The surface in question lies along the helices of a bacterial four helix bundle protein. At one end, a tyrosine and an arginine sit beside a patch of aliphatic side chains, and from there the site runs past a glutamine to a tryptophan and a glutamate. A helical minibinder of 71 residues covers it.

The target sequence: MGEINRDIYERCVRFSEVAVAVLRKLKPDYIDRVLIVQLVRSATSVGANMMEASESVSKRDFVNRLSIALKEAKESRYWIKLLAVTHSEVESLLVESDEIVKILATIKRRYLLATQV

The starting binder: MSVEERIEEVVDDVVEQVGGNPELIPEIIELLKNADKDPEEGKKDLEKAEDKFPKAVADGLREIFEILAAA

Modelled complex:
């Protein structure tokens, strides 16, 4: 069982908080609102699932929670990319979402390799 | 409630009803963009595509397009 850097849990929660704060300041049209509603759901799910992963009771529970957080981070990155076309305010959020995807993917890969026979 | 507020309310409902099928979001955006330009053509586009969506999603999109056509 590999050791997980505790900073990633806090970073994912902060990503969720920053995403909400940034999106609340935008002045979107109703079409961009489709993206914003989806992004709020997916971005908050990243923090929520990583918080659950930090308290997991088994390796299987941890991997399940991490996998959901990774999926939601990838989804968030895509929505932010689309929103950035018309709202440059989210560019730093796009950069952070990409970093989170890379980190979570690396953790998942290392964890699965470490648990092989 | 203003027209703009009603459209936003329906958008929120549509996105909620998409649920775990985010692959539908790009199609919904394209339908909205086209209907924003030409609401009557948007209604025809929706009629052709309705089977892809949950009923509540299709109904919400139709309501938006009726509002746009009336504007």
């Amino acid at each position: 069982m590999g050791e997980i850097n505790r900073d990633i849990y806090e970073r994912c929660v902060r990503f969720s908080e920053v995403a909400v704060a940034v999106l609340r300041k935008l002045k979107p049209d109703y079409i961009d609102r489709v993206l914003i509603v989806q992004l709020v759901r997916s971005a908050t799910s990243v923090g929520a699932n990583m918080m659950e992963a930090s308290e997991s009771v088994s390796k299987r529970d941890f991997v399940n929670r991490l996998s959901i957080a990774l999926k939601e981070a990838k989804e968030s990155r895509y929505w932010i990319k689309l929103l950035a076309v018309t709202h440059s305010e989210v560019e730093s959020l796009l950069v952070e979402s990409d970093e989170i995807v890379k980190i979570l993917a690396t953790i998942k890969r290392r964890y699965l390799l470490a648990t092989q026979v | 409630m203003s027209v703009e507020e009603r459209i936003e309310e329906v958008v929120d409902d549509v996105v909620e009803q998409v649920g775990g099928n985010p692959e539908l979001i790009p199609e919904i955006i394209e339908l909205l963009k086209n209907a924003d330009k030409d609401p009557e053509e948007g209604k025809k586009d929706l009629e052709k595509a309705e089977d892809k969506f949950p009923k509540a999603v299709a109904d919400g999109l139709r309501e938006i397009f009726e509002i746009l056509a009336a504007a």

At the outset, the binder's first helix lies along the target from Y30 to Q38, while its second spans from the target's Y30 and I31 to E75 and W79. Each variant is made from the best design so far and compared with it. All structures and outcomes here are computed predictions about the interface, not measurements.

The first mutation, E63Q, removes a charge from the binder's fourth helix, at a position with no lasting contact with the target. As far as predicted binding goes, it is about neutral. The glutamine makes no lasting contact either, which probably explains the indifference, and the starting design stays.

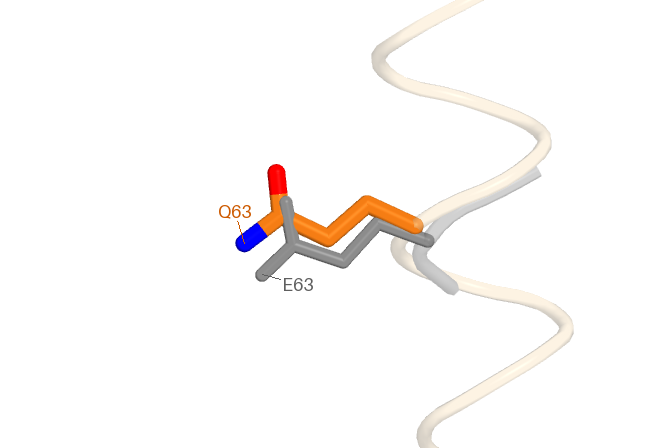
E63Q, with the old side chain in gray and the new one in orange; target residues are blue in these close-ups, but none is near enough to appear here. Only one of the repeated predictions is pictured each time, with dashes for its possible hydrogen bonds; some don't hold up in repeat predictions, and the text doesn't count them.

I7L reshapes a side chain in the binder's first helix that rests against the target's Y30. Due to this mutation, the modelled interaction is reinforced, and L7 is carried forward. Leucine still meets Y30, and now the binder's E4 and E8 do too, with E4 hydrogen bonding to its backbone. Moving the side chain's branch outward may let the helix settle more closely around the tyrosine.

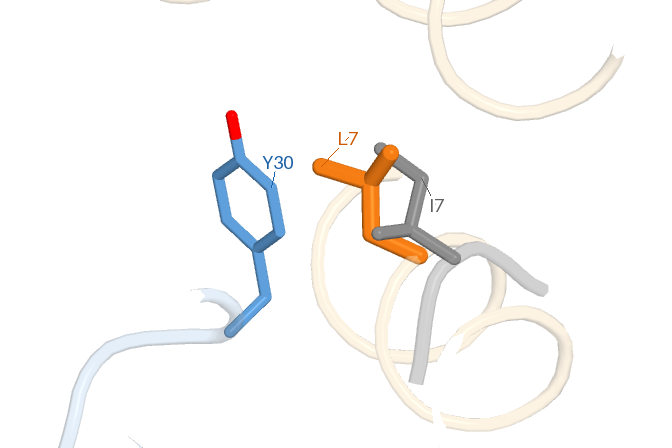
I7L beside the target's Y30.

The next variant combines L7Y, E8M, V18T and I25F. The binder's L7 and E8 touch the target's Y30, and E8 forms a salt bridge with its R33. V18 grazes target Q38, and I25 sits against target V34, Q38 and W79. The combination makes for a worse predicted binder and is dropped. The binder shifts: Y7 reaches target I31 and V34, M8 moves to V34, and F25 meets Y78, W79 and L82. The larger rings may force this move, which costs E4 its backbone hydrogen bond, but no single mutation can be blamed.

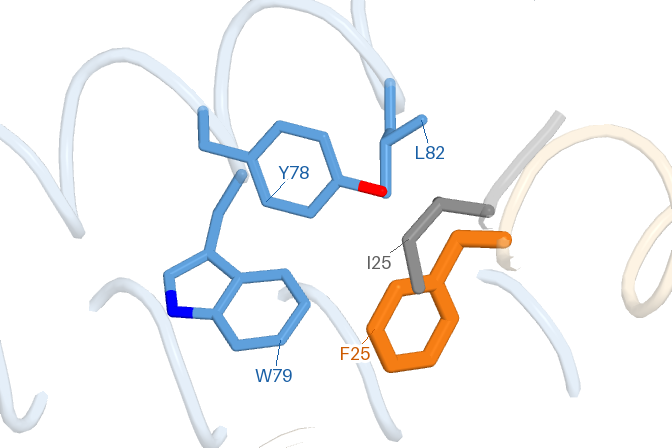
I25F with the target's Y78, W79 and L82, the old binder laid onto the new pose.

I29T and L32W alter the binder's second helix, where I29 covers the target's V34 and L35, and L32 leans on its I31. The predicted consequence is greatly weakened binding. No reliable bound arrangement emerges. A polar threonine may suit this greasy patch poorly, or tryptophan may be too large for it.

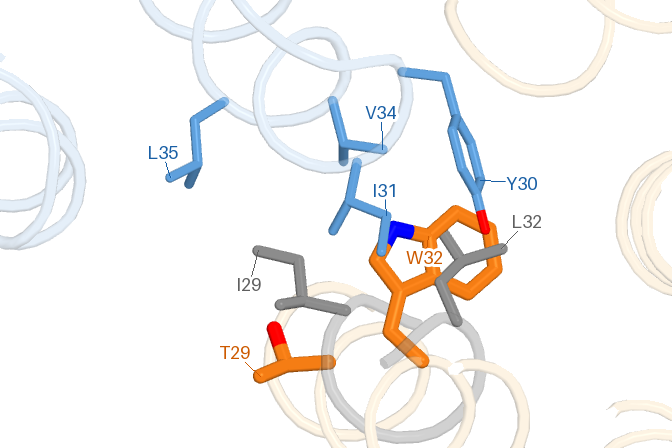
L32W and I29T laid onto the earlier pose, near the target's Y30, I31, V34 and L35.

L7I, D12S, L32F and L68Y come together. The binder's L7 and L68 both touch target Y30, D12 pairs with target R33, and L32 meets target I31. Applied to this binder, the set is predicted to be highly detrimental, leaving its position on the target uncertain. Undoing I7L, removing a salt bridge and adding bulky rings could each contribute.

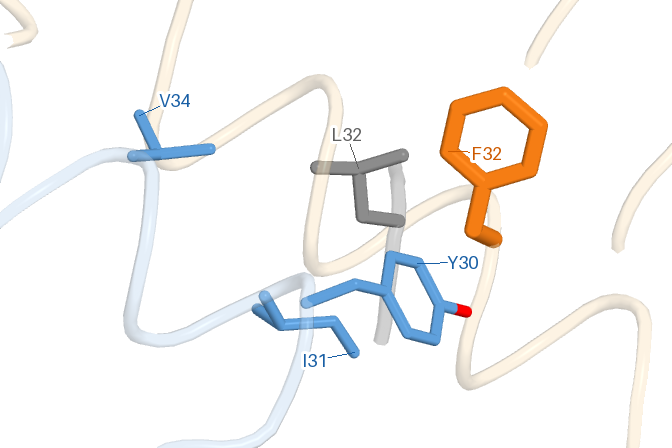
L32F laid onto the earlier pose, near the target's Y30, I31 and V34.

L7F and D36S both change neighbors of the target's Y30. The binder's L7 rests on it, while D36 hydrogen bonds to it and also touches target I31. For predicted binding, the pair is very harmful, and the complex cannot be modelled with confidence. Serine may be too short to keep the hydrogen bond, and phenylalanine may crowd the tyrosine.

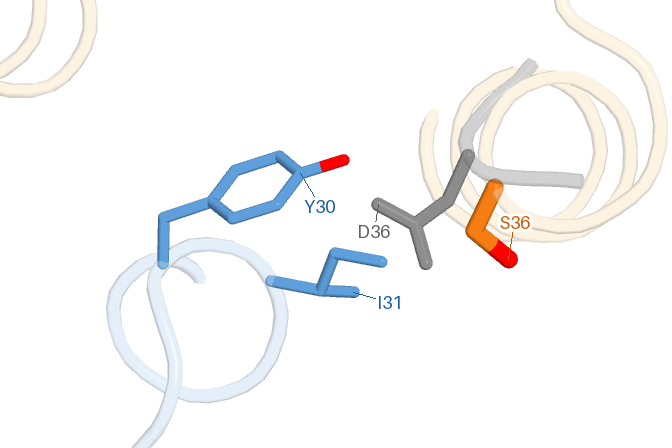
D36S laid onto the earlier pose, beside the target's Y30 and I31.

P26V replaces a proline in the binder's second helix that only brushes the target's Y78. With this mutation, the computed interaction is badly undermined. Valine does settle against Y78, but the binder's E8 loses its salt bridge to target R33, D12 stops packing against that arginine, and V15 leaves target Q38. The local gain seems to come at the expense of the first helix, and the I7L design remains the best so far.

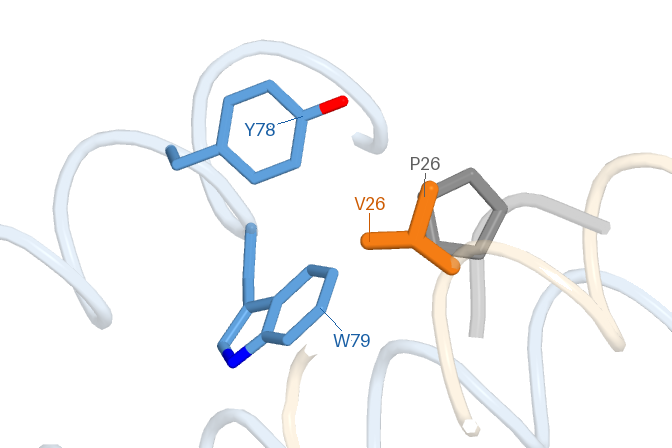
P26V with the target's Y78 and W79.

Another variant brings E4Q, P22Q, I25K and I29M. The binder's E4 holds the backbone of target Y30, while P22, I25 and I29 between them cover target W79, Q38, V34 and L35. Against this target, the result is a far worse predicted binder, with no dependable placement. A lysine charge in the largely hydrophobic center is a plausible cause, though it is not tested alone.

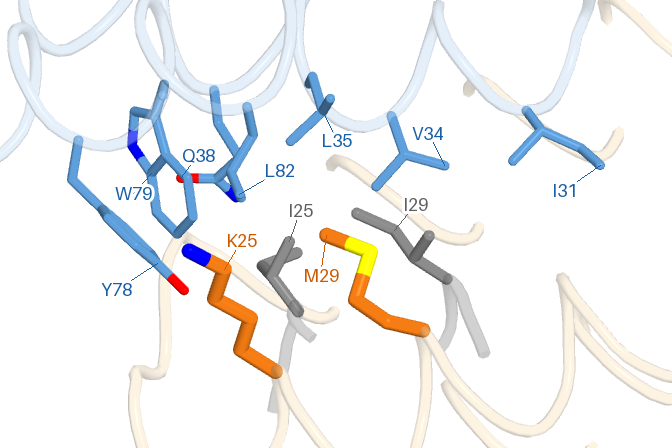
I29M and I25K laid onto the earlier pose, with target residues including V34, L35, Q38 and W79.

E4D keeps the charge but shortens the binder side chain that touches the target's Y30 and hydrogen bonds to its backbone. The expected consequence is weakened binding. Aspartate makes no steady contact, and the binder's E8 also comes off Y30. This position apparently needs the reach of glutamate, since the charge alone does not preserve the contact.

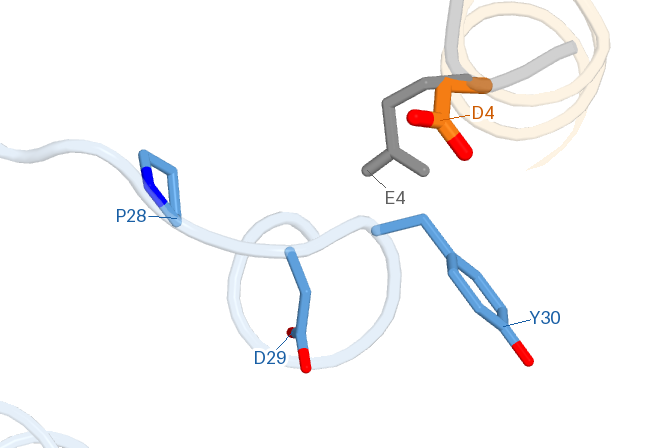
E4D near the target's P28, D29 and Y30.

L7F and V11F put aromatic rings on neighboring turns of the binder's first helix. Both old residues touch the target's Y30, and V11 also meets its R33 and V34. The pair is predicted to be strongly detrimental to binding. There is no trustworthy structure to inspect, but the space around Y30 may be too tight for the rings.

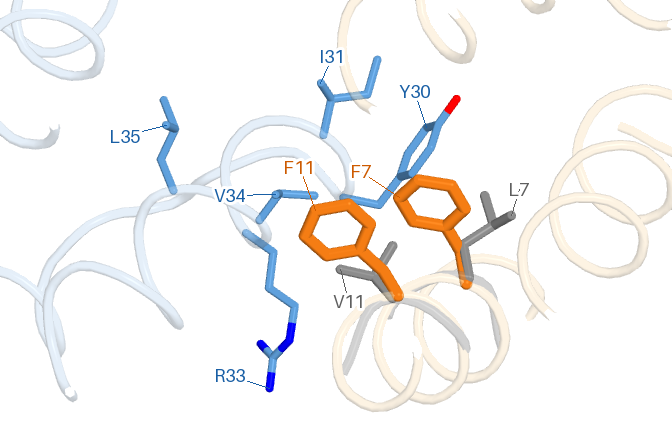
V11F and L7F laid onto the earlier pose, with target residues including Y30, R33 and V34.

Next come L7V, D12E, I29A and K48E. The binder's L7 contacts target Y30, D12 contacts target R33, and I29 contacts target V34 and L35, while K48 in the third helix has no regular partner on the target. As far as modelled binding goes, the set is severely detrimental, and how the binder would sit is unclear. Trimming positions 7 and 29 may leave hydrophobic surface uncovered.

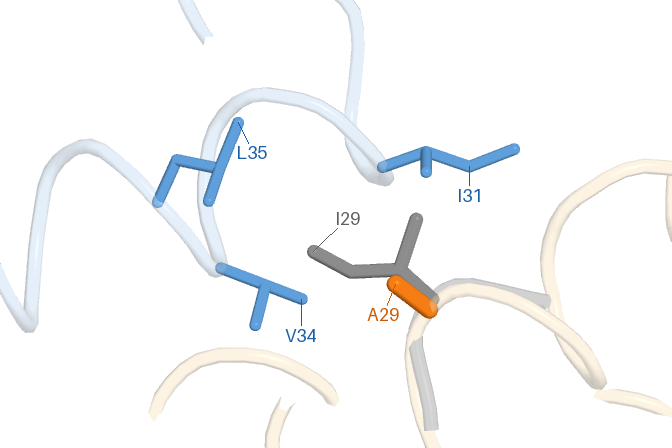
I29A laid onto the earlier pose, near the target's I31, V34 and L35.

G20H is paired with P26V. The binder's G20 lies in the loop after the first helix without engaging the target, and P26 skims target Y78. Due to these mutations, the predicted interaction is reinforced, and both join L7 in the best design so far. H20 lies against the target's R41 and hydrogen bonds to both R41 and E75, while V26 meets target Y78 and W79. The binder's V11 and D12 give up some packing in exchange.

Because P26V alone does so poorly on the same parent, the histidine appears to make the difference. Its ring can both donate and accept hydrogen bonds, which suits a site offering an arginine and a glutamate. Whether valine helps once H20 is present is untested.

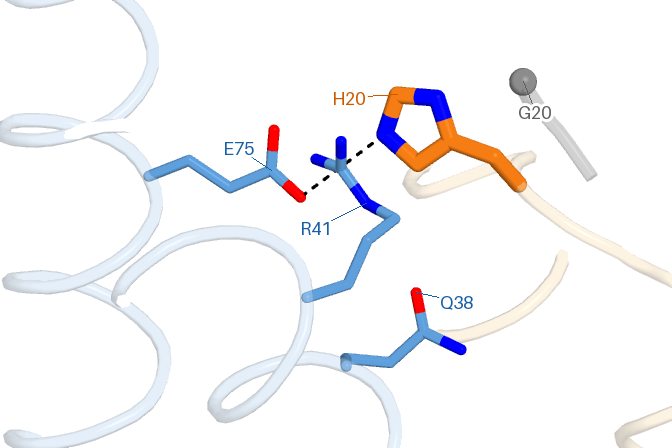
G20H with the target's Q38, R41 and E75.

E8Q and G19E follow. The binder's E8 lies against target Y30 and R33, and G19, in the loop, has only a glancing contact with target Q38. Together they make for a much worse binder in the prediction. Both positions keep their contacts, but H20 loses its packing against target R41 and its hydrogen bond to E75, and the binder's V15 leaves target V37. The loop may need glycine's flexibility to aim the histidine.

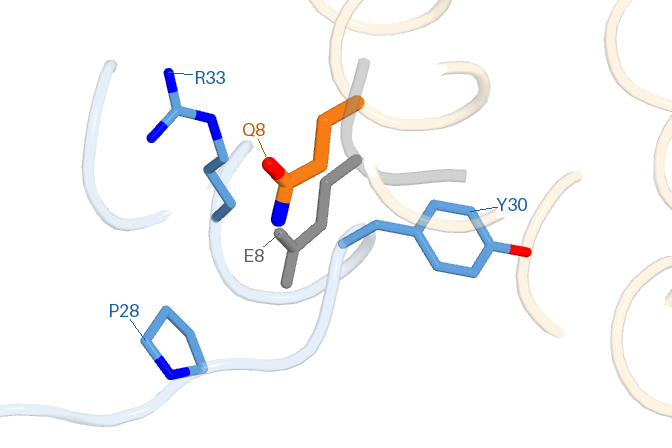
E8Q near the target's P28, Y30 and R33.

E8Q appears again, now with V11T, V15M and I29V. Going in, the binder's E8 touches target Y30 and R33, V11 touches Y30, V15 touches V34 and V37, and I29 touches V34 and L35. The computed consequence is strengthened binding, and all four mutations are carried forward. Q8 stays with the target's R33, T11 with its Y30, M15 with its V34, and V29 with its V34 and L35. Some packing is lost, including that of binder I25 on target V34 and of binder D36 and L68 on target Y30, so the contacts do not explain the gain. Q8 is at least tolerated here, which makes G19E the likelier culprit in the previous variant.

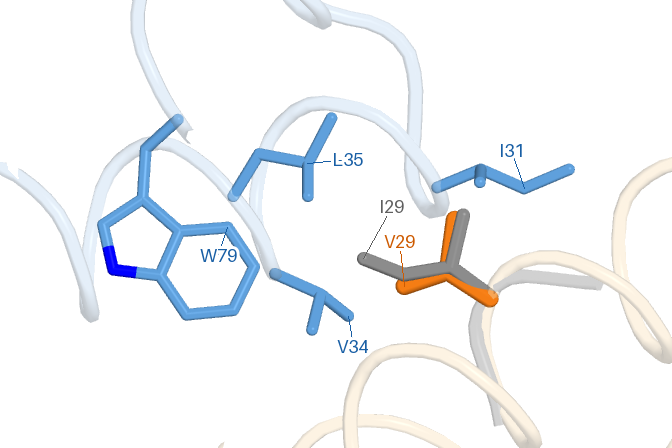
I29V with the target's I31, V34, L35 and W79.

E4M and D36H replace the acidic binder residues that hydrogen bond to the target's Y30. Applied to this design, they are predicted to be very damaging, and no convincing complex results. Methionine cannot reproduce glutamate's hydrogen bond, and histidine differs from aspartate in shape and charge, so both holds on the tyrosine may be gone.

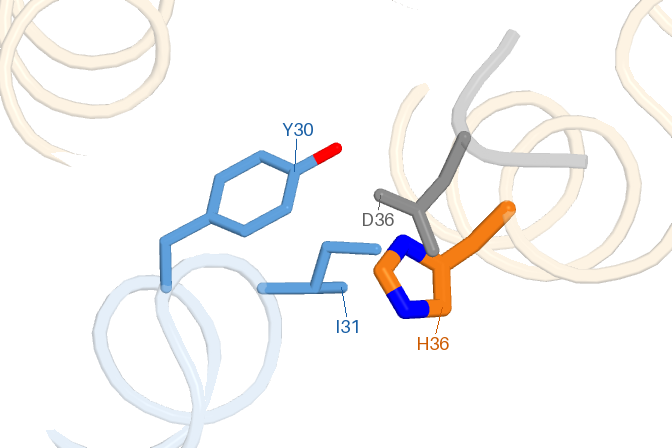
D36H laid onto the earlier pose, beside the target's Y30 and I31.

M15R and L68E introduce charges where the binder's M15 rests on target V34 and its L68 lightly touches target Y30. For expected binding, the pair is highly detrimental, and the binder cannot be placed with any certainty. Arginine is probably a poor partner for a valine, and glutamate may disturb how the binder's fourth helix packs.

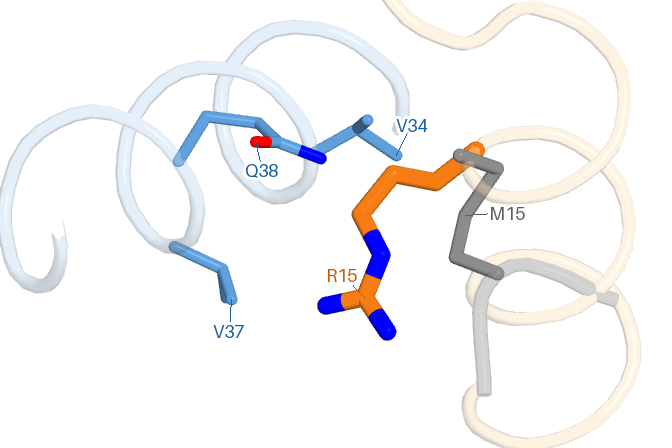
M15R laid onto the earlier pose, near the target's V34, V37 and Q38.

P22K and K33V change the binder's second helix, where P22 lies on the target's W79 and K33 on its I31. With these mutations, the modelled interaction is undermined, and neither is kept. K22 gains a salt bridge to target E75 but comes close to the like charge of target K71, while V33 hardly reaches I31. The binder's E4 picks up target D29, but H20 loses its bond to E75 and its packing on R41, and I25 leaves W79. The lysine may be competing with the histidine for the same glutamate.

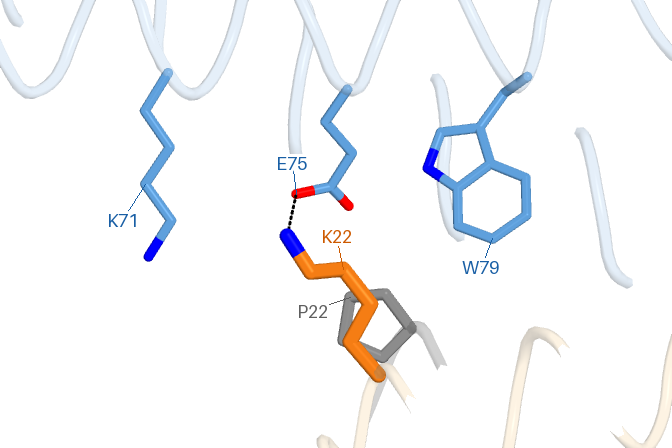
P22K with the target's K71, E75 and W79.

The best design overall carries I7L, E8Q, V11T, V15M, G20H, P26V and I29V. It is predicted to bind far better than the starting design, and its interface is modelled with confidence.

Its sequence: MSVEERLQEVTDDVMEQVGHNPELIVEIVELLKNADKDPEEGKKDLEKAEDKFPKAVADGLREIFEILAAA

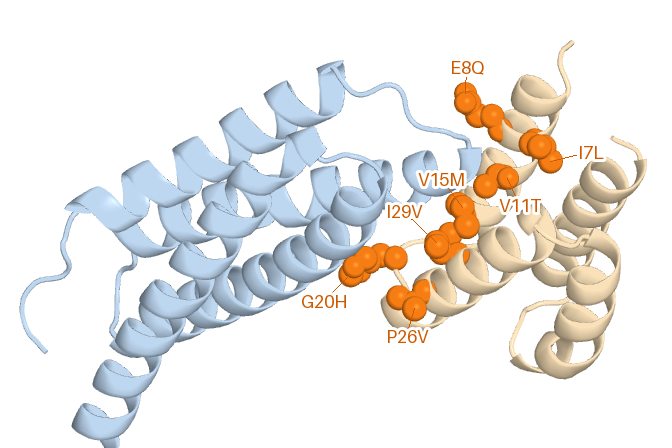
The final complex, with the target in pale blue, the binder in pale orange and the side chains that differ from the start as orange spheres.

Around the target's Y30, the predictions favor moderately sized side chains and well-placed hydrogen bonds. The clearest evidence is for leucine over isoleucine at binder position 7 and glutamate over aspartate at position 4. The binder's T11 and D36 complete that group, while Q8 and D12 attend to the target's R33, the latter through a salt bridge.

Across the target's I31, V34, L35, Y78 and W79, the favored binder face is mostly nonpolar: M15, P22, I25, V26, V29 and L32, with the long side chain of K33 alongside. At the target's R41 and E75, the predictions favor a histidine at binder position 20, and V26 fares well only in its company.

The things to avoid are less certain, because most were tried in combination. The predictions lean against aromatic rings at binder positions 7, 11, 25 and 32, against new charges at 15, 19, 22, 25 and 68, and against any change that costs the hydrogen bonds to the target's Y30 or E75.